The target was a NUDIX hydrolase from Brevibacillus.

Target sequence: MELLHVNVAYVLLYDPDADKVLMVQNEEHWSLPGGKREAGELLCDAAKREAMEETGLSVQVGQIVHVSEKVIGREFATFVTFMGEIVGGELGTTDSEIQASGKALPKQKS

Starting nanobody, numbered sequentially along its chain: QVQLVESGGGLVQPGGRLRLSCAASGFTSEIVLMQWYRQSPGTERELVAAIIIGGGKLDYGDSVKGRFTISRDNAKTTVYLEMNSLKPEDTATYYCSAIYEHLLYWGRGTQVTVSS

The two are predicted to dock like this:
């Protein structure tokens, strides 16, 4: 079986003012903002793009804090998690529900 | 199977101390972030302490700064919460949580009651 190699970028957004980590709810579980990088895209840029798409926030991406690999179905996936910092935007999304600690979005029952 | 199991809760007098443990099992790589939250009846969960494993960064909720300390063992499979100078307001169910790979996991909680 030939596996498709994919690279996935996540960003850890720790908001010190809210004392919380920004998560997005994905079906029945909570995940860091992130997703597969697109063709020709750097992983750091994928992390920024996914954060904007999923949360409405502009982020600055810093150091890598975690790397892992996993075979999922037909994919050989490399997961890279960046430390991030919110630098702008307003929390909100049209495509997914976001669990932000504090007051930003309605929390869906898990 | 990924599991988080808290222990070390109990009844303690004001001014006392407790040490909570969160044992993590079923993880095949390093955990990204471990946190302690607490919840009293009728309230939302609030952050108590957090440790970012890869970066070594620590954080604490305002109401516990200077009294509580988060730490981890060398094997990175257990996280501790040292609670000193306990107050009745610290009475709550304490939950361990972890971000592993990219998913959030919760433990079942351990009760801490601070009362005379």
């Amino acid at each position: 079986m030939e596996l498709l190699h994919v690279n996935v970028a996540y960003v850890l957004l720790y908001d010190p003012d809210a004392d919380k980590v920004l998560m997005v709810q994905n079906e029945e579980h909570w995940s860091l903002p992130g997703g597969k990088r697109e063709a020709g895209e750097l992983l750091c840029d994928a992390a920024k793009r996914e954060a904007m798409e999923e949360t409405g926030l502009s982020v600055q991406v810093g150091q890598i804090v975690h790397v892992s690999e996993k075979v999922i179905g037909r994919e050989f996936a490399t997961f890279v998690t960046f430390m991030g910092e919110i630098v702008g935007g307003e929390l909100g999304t049209t495509d997914s529900e976001i669990q932000a600690s504090g007051k930003a979005l309605p929390k869906q029952k898990s | 199977q990924v599991q988080l199991v808290e222990s070390g809760g109990g009844l303690v007098q004001p001014g006392g101390r407790l040490r909570l443990s969160c044992a993590a099992s079923g993880f095949t790589s390093e955990i990204v972030l471990m946190q302690w939250y607490r919840q009293s009846p009728g309230t939302e969960r609030e952050l108590v302490a957090a440790i970012i494993i890869g970066g070594g960064k620590l954080d604490y909720g305002d109401s516990v700064k200077g009294r509580f300390t988060i730490s981890r063992d060398n094997a990175k499979t257990t996280v501790y919460l040292e609670m000193n100078s306990l107050k009745p307001e610290d009475t709550a169910t304490y939950y361990c949580s972890a971000i592993y790979e990219h998913l959030l996991y919760w433990g079942r909680g351990t009760q801490v009651t601070v009362s005379s």

All structures were predicted, and effects on binding were inferred from the computed interfaces rather than measured.

## Variant 1: L33W

Leu33, in the binder's CDR1, rested against the target's Val21. Replacing it with tryptophan gave a variant that ranked lower, so the starting design remained the parent for the next mutation. Trp33 still touched Val21, but the binder shifted, probably to accommodate the much larger ring.

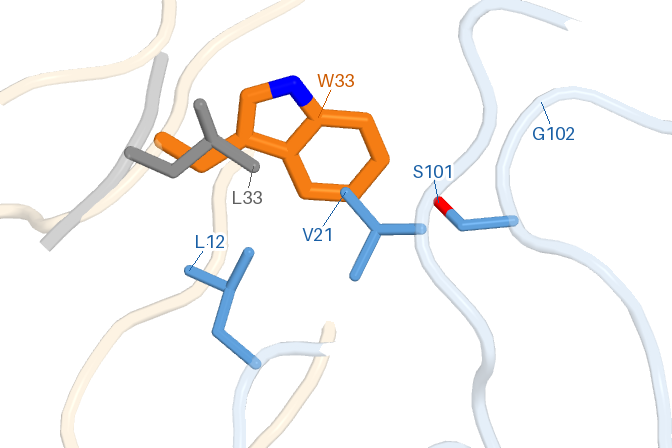
L33W is shown with the old side chain in gray, the new one in orange and target residues, including Leu12 and Val21, in blue. In every panel, a dashed line is a polar contact in that particular model; the text goes by what most predictions agree on, which may be fewer bonds.

## Variant 2: L104W

In CDR3, Leu104 lay against the target's Trp30, and their backbones shared a hydrogen bond. With tryptophan here, the design ranked lower and was set aside. Its placement on the target was too uncertain to interpret, so crowding by the ring is only a guess.

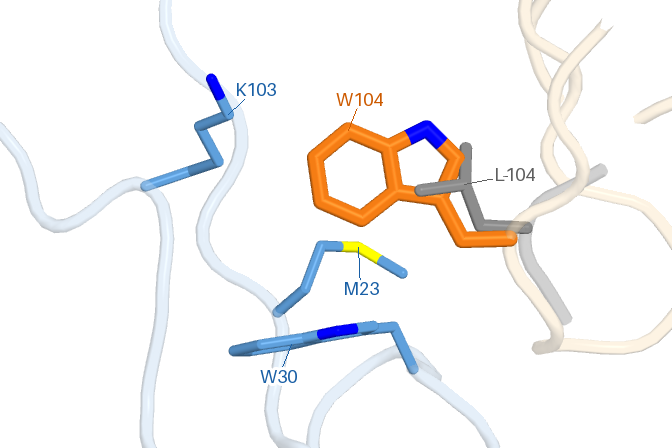
L104W is shown near target Met23, Trp30 and Lys103.

## Variant 3: I31S

Serine replaced CDR1's Ile31, which had no consistent contact with the target. The variant ranked higher and became the parent. Ser31 made no consistent contact either, leaving the gain unexplained, although a small polar residue may suit the loop itself.

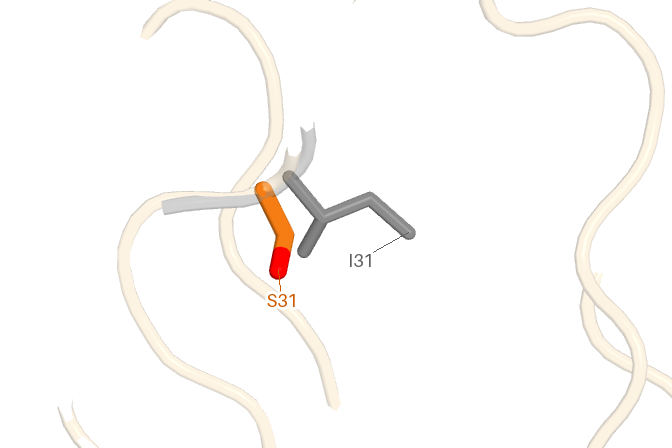
I31S is shown with no target residue close enough to draw.

## Variant 4: G54Q

Gly54 in CDR2, which only grazed the target's Gln63, became glutamine. The ranking hardly moved, and glycine stayed. Gln54 settled against target His66, binder Ile52 traded target Tyr14 for Leu12, and binder Leu103 picked up target His29. These rearrangements apparently offered no net benefit.

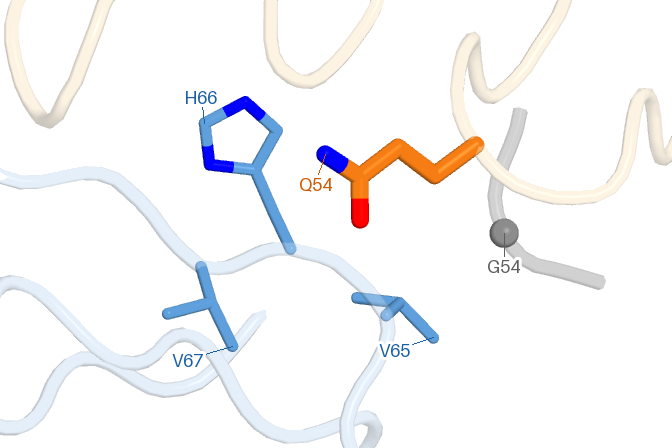
G54Q is shown beside target Val65, His66 and Val67.

## Variant 5: S31R

This mutation put arginine in place of the binder's Ser31, which had no regular partner on the target. It ranked far lower and was dropped. The prediction gave no reliable arrangement for the complex, but a long, charged side chain may have disturbed a loop better served by a small one.

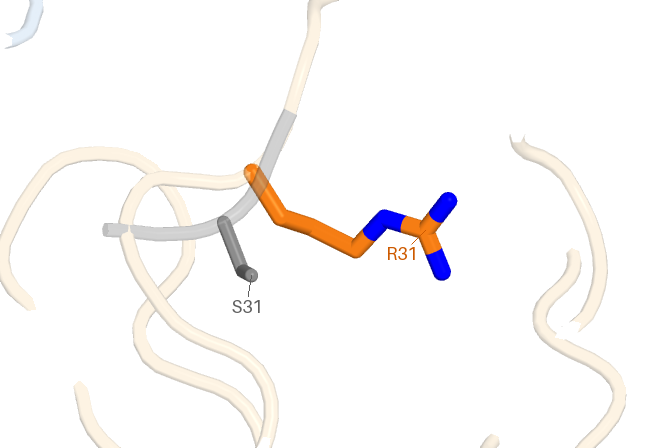
S31R is shown without any target residue in range.

## Variant 6: G55I

CDR2's Gly55, which lacked a stable target contact, was changed to isoleucine. This design ranked higher, and G55I joined I31S in the parent. Ile55 packed against target Gln63 and Val65, plausibly burying nonpolar surface that glycine could not cover.

Elsewhere, binder Ile52 gained contact with target Leu12, and binder His102 gained a hydrogen bond to target Ser31. Binder Glu30 lost its backbone hydrogen bond to target His66, while binder Asp59 lost its packing and hydrogen bond with target Tyr14.

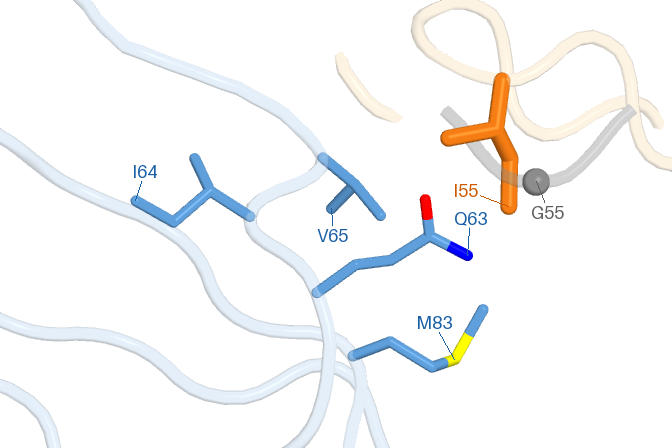
G55I is shown among target Gln63, Ile64, Val65 and Met83.

## Variant 7: I99F

Ile99 in CDR3 sat against the target's hydrophobic Met23 and Leu32. Phenylalanine in its place ranked far lower and was not kept. The ring retained both contacts and reached target Val21, but the binder moved, separating its Ile52 from target Tyr14 and breaking a hydrogen bond from its His102 to target Ser31. The patch probably had too little room for an aromatic ring.

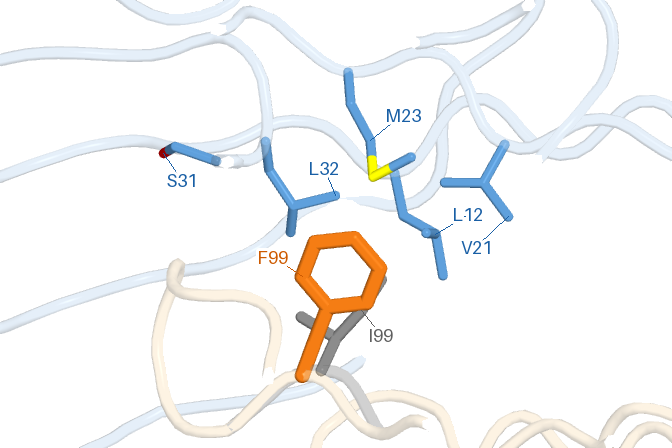
I99F is shown with target residues including Val21, Met23 and Leu32.

## Variant 8: L104K

Lysine replaced the binder's Leu104, the packing and backbone partner of target Trp30. The result ranked lower, so leucine remained. Lys104 kept the backbone bond but leaned on target Met23 instead, perhaps bringing its charge too near nonpolar surface. Binder Glu30 regained its bond to target His66, while binder His102 lost one to target Ser31.

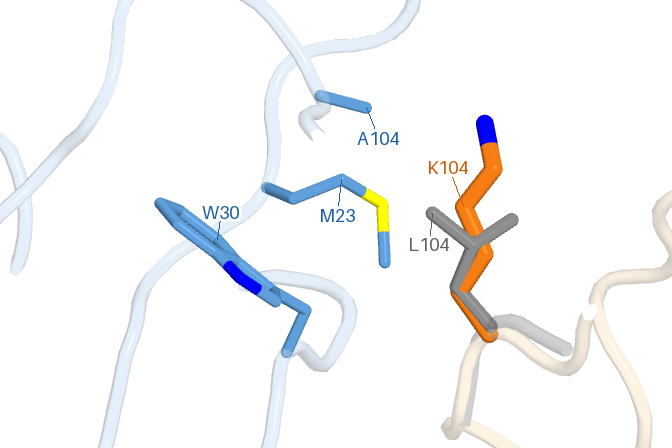
L104K is shown near target Met23, Trp30 and Ala104.

## Variant 9: D59Y

Asp59 in CDR2, now only brushing target Tyr14, was mutated to tyrosine. The variant ranked about level with the parent and was not adopted. Tyr59 packed against Tyr14 as binder Ile52 lost contact with it, so one interaction may simply have replaced another.

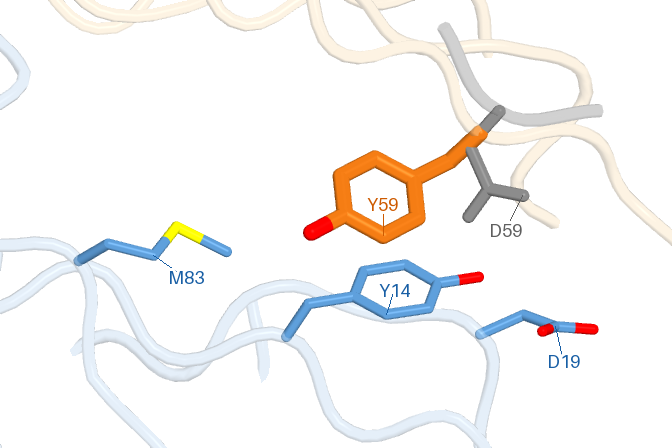
D59Y is shown with target Tyr14, Asp19 and Met83.

## Variant 10: L104A

Alanine removed most of the binder's Leu104 side chain, which lay on target Trp30. The ranking was essentially unchanged, and the parent was retained. Ala104 preserved both the packing and the backbone hydrogen bond with Trp30, suggesting that leucine's extra carbons contributed little. Binder Asp59 gained a hydrogen bond to target Tyr14 as binder Ile52 left that ring.

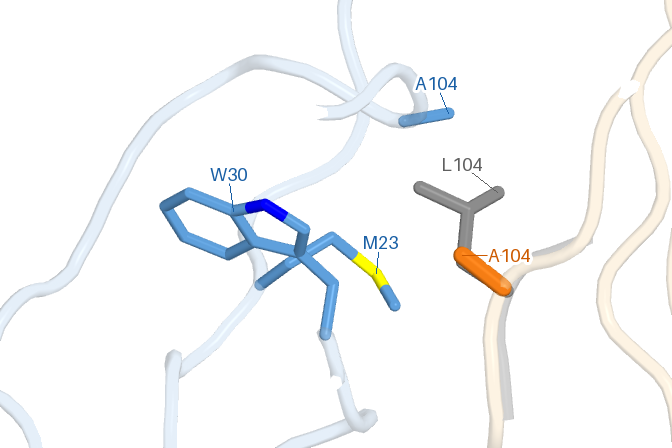
L104A is shown beside target Met23, Trp30 and Ala104.

## Variant 11: S29T

CDR1's Ser29 made glancing contact with target His66. Threonine, larger by one methyl group, ranked about the same and was not carried forward. Thr29 had no persistent target contact, as might be expected of a peripheral position.

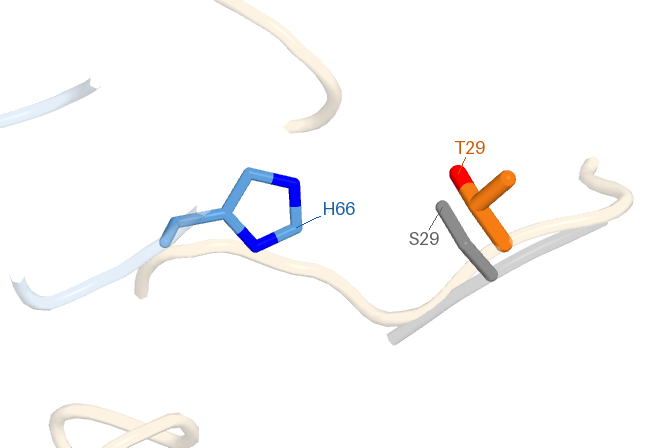
S29T is shown near target His66.

## Variant 12: D59N

Asparagine removed the charge of the binder's Asp59, which lightly touched target Tyr14. The design ranked neither clearly higher nor lower, so aspartate stayed. Asn59 formed a hydrogen bond with target Asp19, while binder Ile52 lost target Tyr14. An amide generally suits a neighboring acid better than a second acid does, but that brought no evident advantage here.

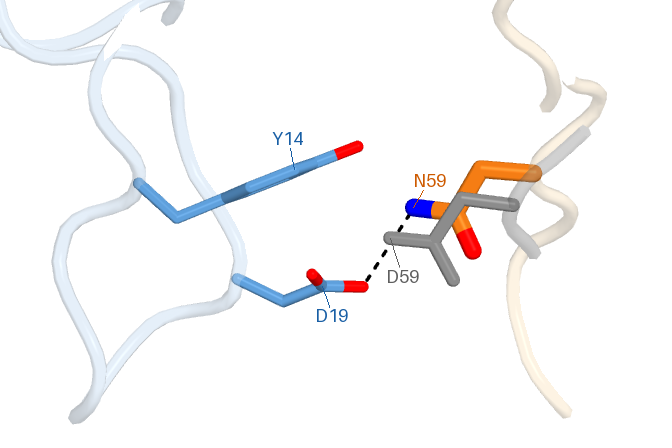
D59N is shown with target Tyr14 and Asp19.

## Variant 13: E101P

Proline replaced CDR3's Glu101. The glutamate had formed a salt bridge with target Lys70 in the starting design, but in the parent it only skimmed target Leu32, Ser68, Lys70 and Thr81. The variant ranked higher, and E101P was added to the parent.

Pro101 packed against target Phe79. Its nonpolar ring probably suited that aromatic surface, and its restricted backbone may have steadied the loop. Binder Glu30 also recovered its backbone bond to target His66, while binder Ile52 lost target Tyr14.

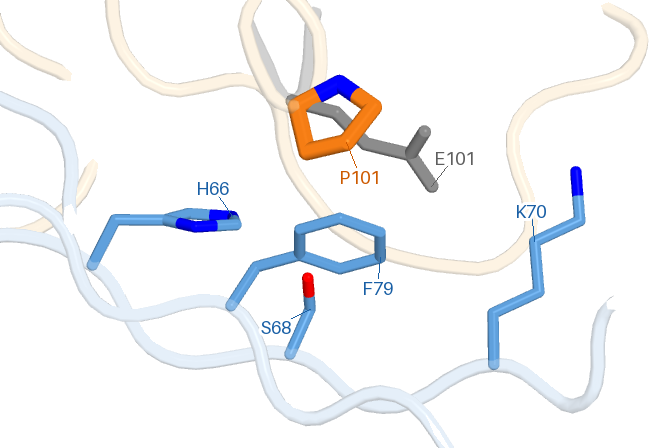
E101P is shown among target His66, Ser68, Lys70 and Phe79.

## Variant 14: K57R

Lys57 in CDR2, without a consistent target partner, became arginine. This left the ranking much as it was, and the parent stood. Arg57 kept the positive charge and just reached target Met83, probably too lightly to matter.

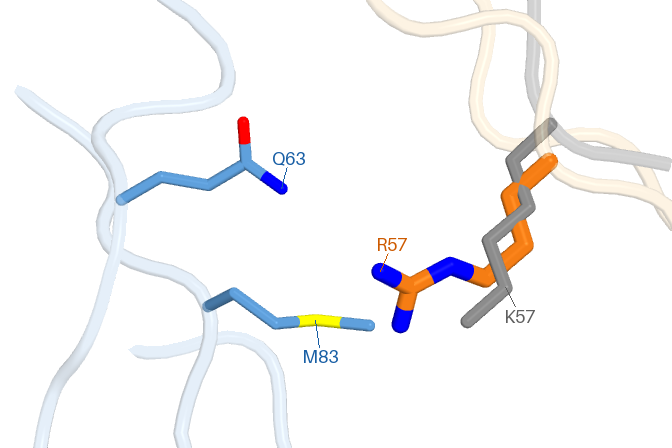
K57R is shown near target Gln63 and Met83.

## Variant 15: S31F

The binder's Ser31, by now in marginal contact with target His66, was exchanged for phenylalanine. The design ranked lower and was discarded. Phe31 touched His66 just as faintly, so it likely added hydrophobic bulk with little to bury it against. Serine had now outranked three larger residues here.

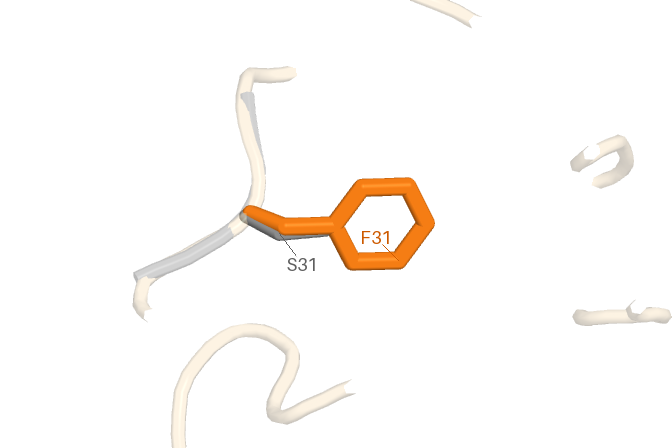
S31F is shown with no target residue near enough to include.

## Variant 16: G54S

Serine was placed at the binder's Gly54, which grazed target Val65. Variant and parent ranked about equally, and glycine was kept. Ser54 formed a hydrogen bond to Val65's backbone, but binder Ile55 lost its packing on that residue, possibly cancelling the gain.

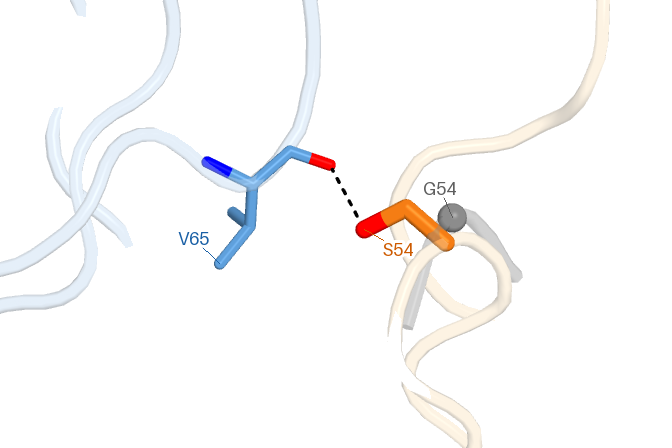
G54S is shown beside target Val65.

## Variant 17: L104V

The binder's Leu104, still packed against and backbone-bonded to target Trp30, was shortened to valine. The mutation ranked lower and was not retained. Val104 kept both interactions and added target Met23, so the contacts do not explain the drop. Since alanine was tolerated, valine's branching next to the backbone is a likelier cause than its smaller size.

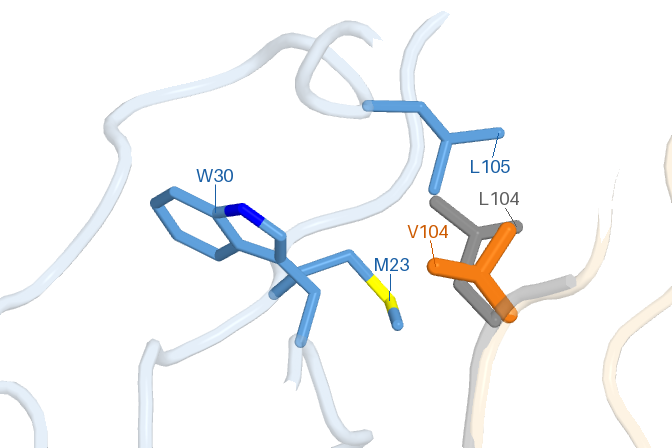
L104V is shown with target Met23, Trp30 and Leu105.

## Variant 18: L103H

Leu103 in CDR3 rested on target Ser31. Histidine here ranked lower, leaving the parent in place. His103 packed against target His29 and Ser31 and formed a hydrogen bond with the serine, while binder Trp106 reached target Pro106. However, binder His102 lost both its hydrogen bonds to that serine, suggesting that the new histidine displaced more valuable interactions.

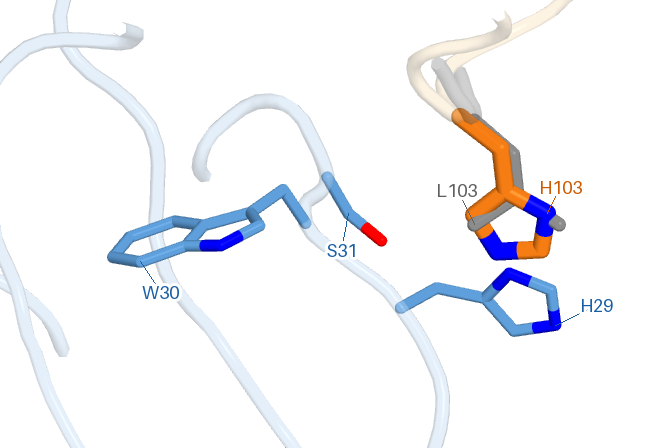
L103H is shown alongside target His29, Trp30 and Ser31.

## The final design

The best design carried I31S, G55I and E101P. It ranked far higher than the starting nanobody, and its interface was predicted with confidence.

Final sequence: QVQLVESGGGLVQPGGRLRLSCAASGFTSESVLMQWYRQSPGTERELVAAIIIGIGKLDYGDSVKGRFTISRDNAKTTVYLEMNSLKPEDTATYYCSAIYPHLLYWGRGTQVTVSS

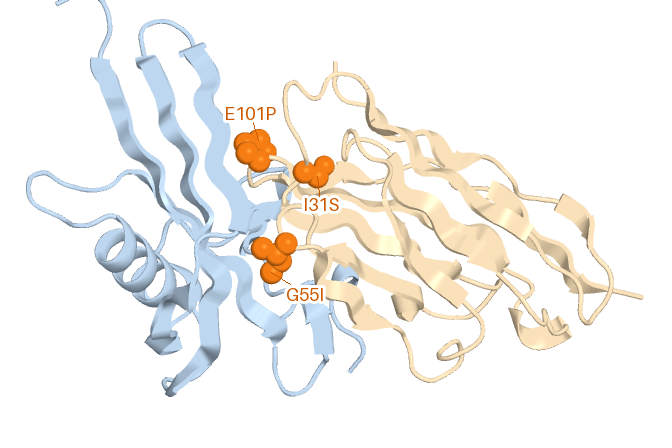
The whole final complex is shown with the target in pale blue, the binder in pale orange and the mutated side chains as orange spheres.

The predictions favored a binder anchored through CDR3. Its His102 packed against target Tyr10 and Phe79 and formed hydrogen bonds with target Tyr10, Ser31 and the Leu32 backbone. Around it, the favored binder residues were isoleucine at 99 against target Met23 and Leu32, proline at 101 against target Phe79, and leucine at 103. Leucine or alanine served at 104, whose backbone paired with target Trp30.

In CDR2, the predictions favored aliphatic packing, with Ile52 on target Leu12 and Met83 and Ile55 on target Gln63 and Val65. CDR1 met target His66 through Val32 and the Glu30 backbone, and did best with a small serine at 31. Binder positions 30, 32, 52 and 102 were never mutated, so their importance rests on modelled contacts alone.

The mutations tried at binder positions 29, 54, 57 and 59 made little difference. The predictions argued against large side chains at 31, aromatic bulk at 33, 99 or 104, lysine or valine at 104, and a residue at 103 that competes for His102's hydrogen bonds.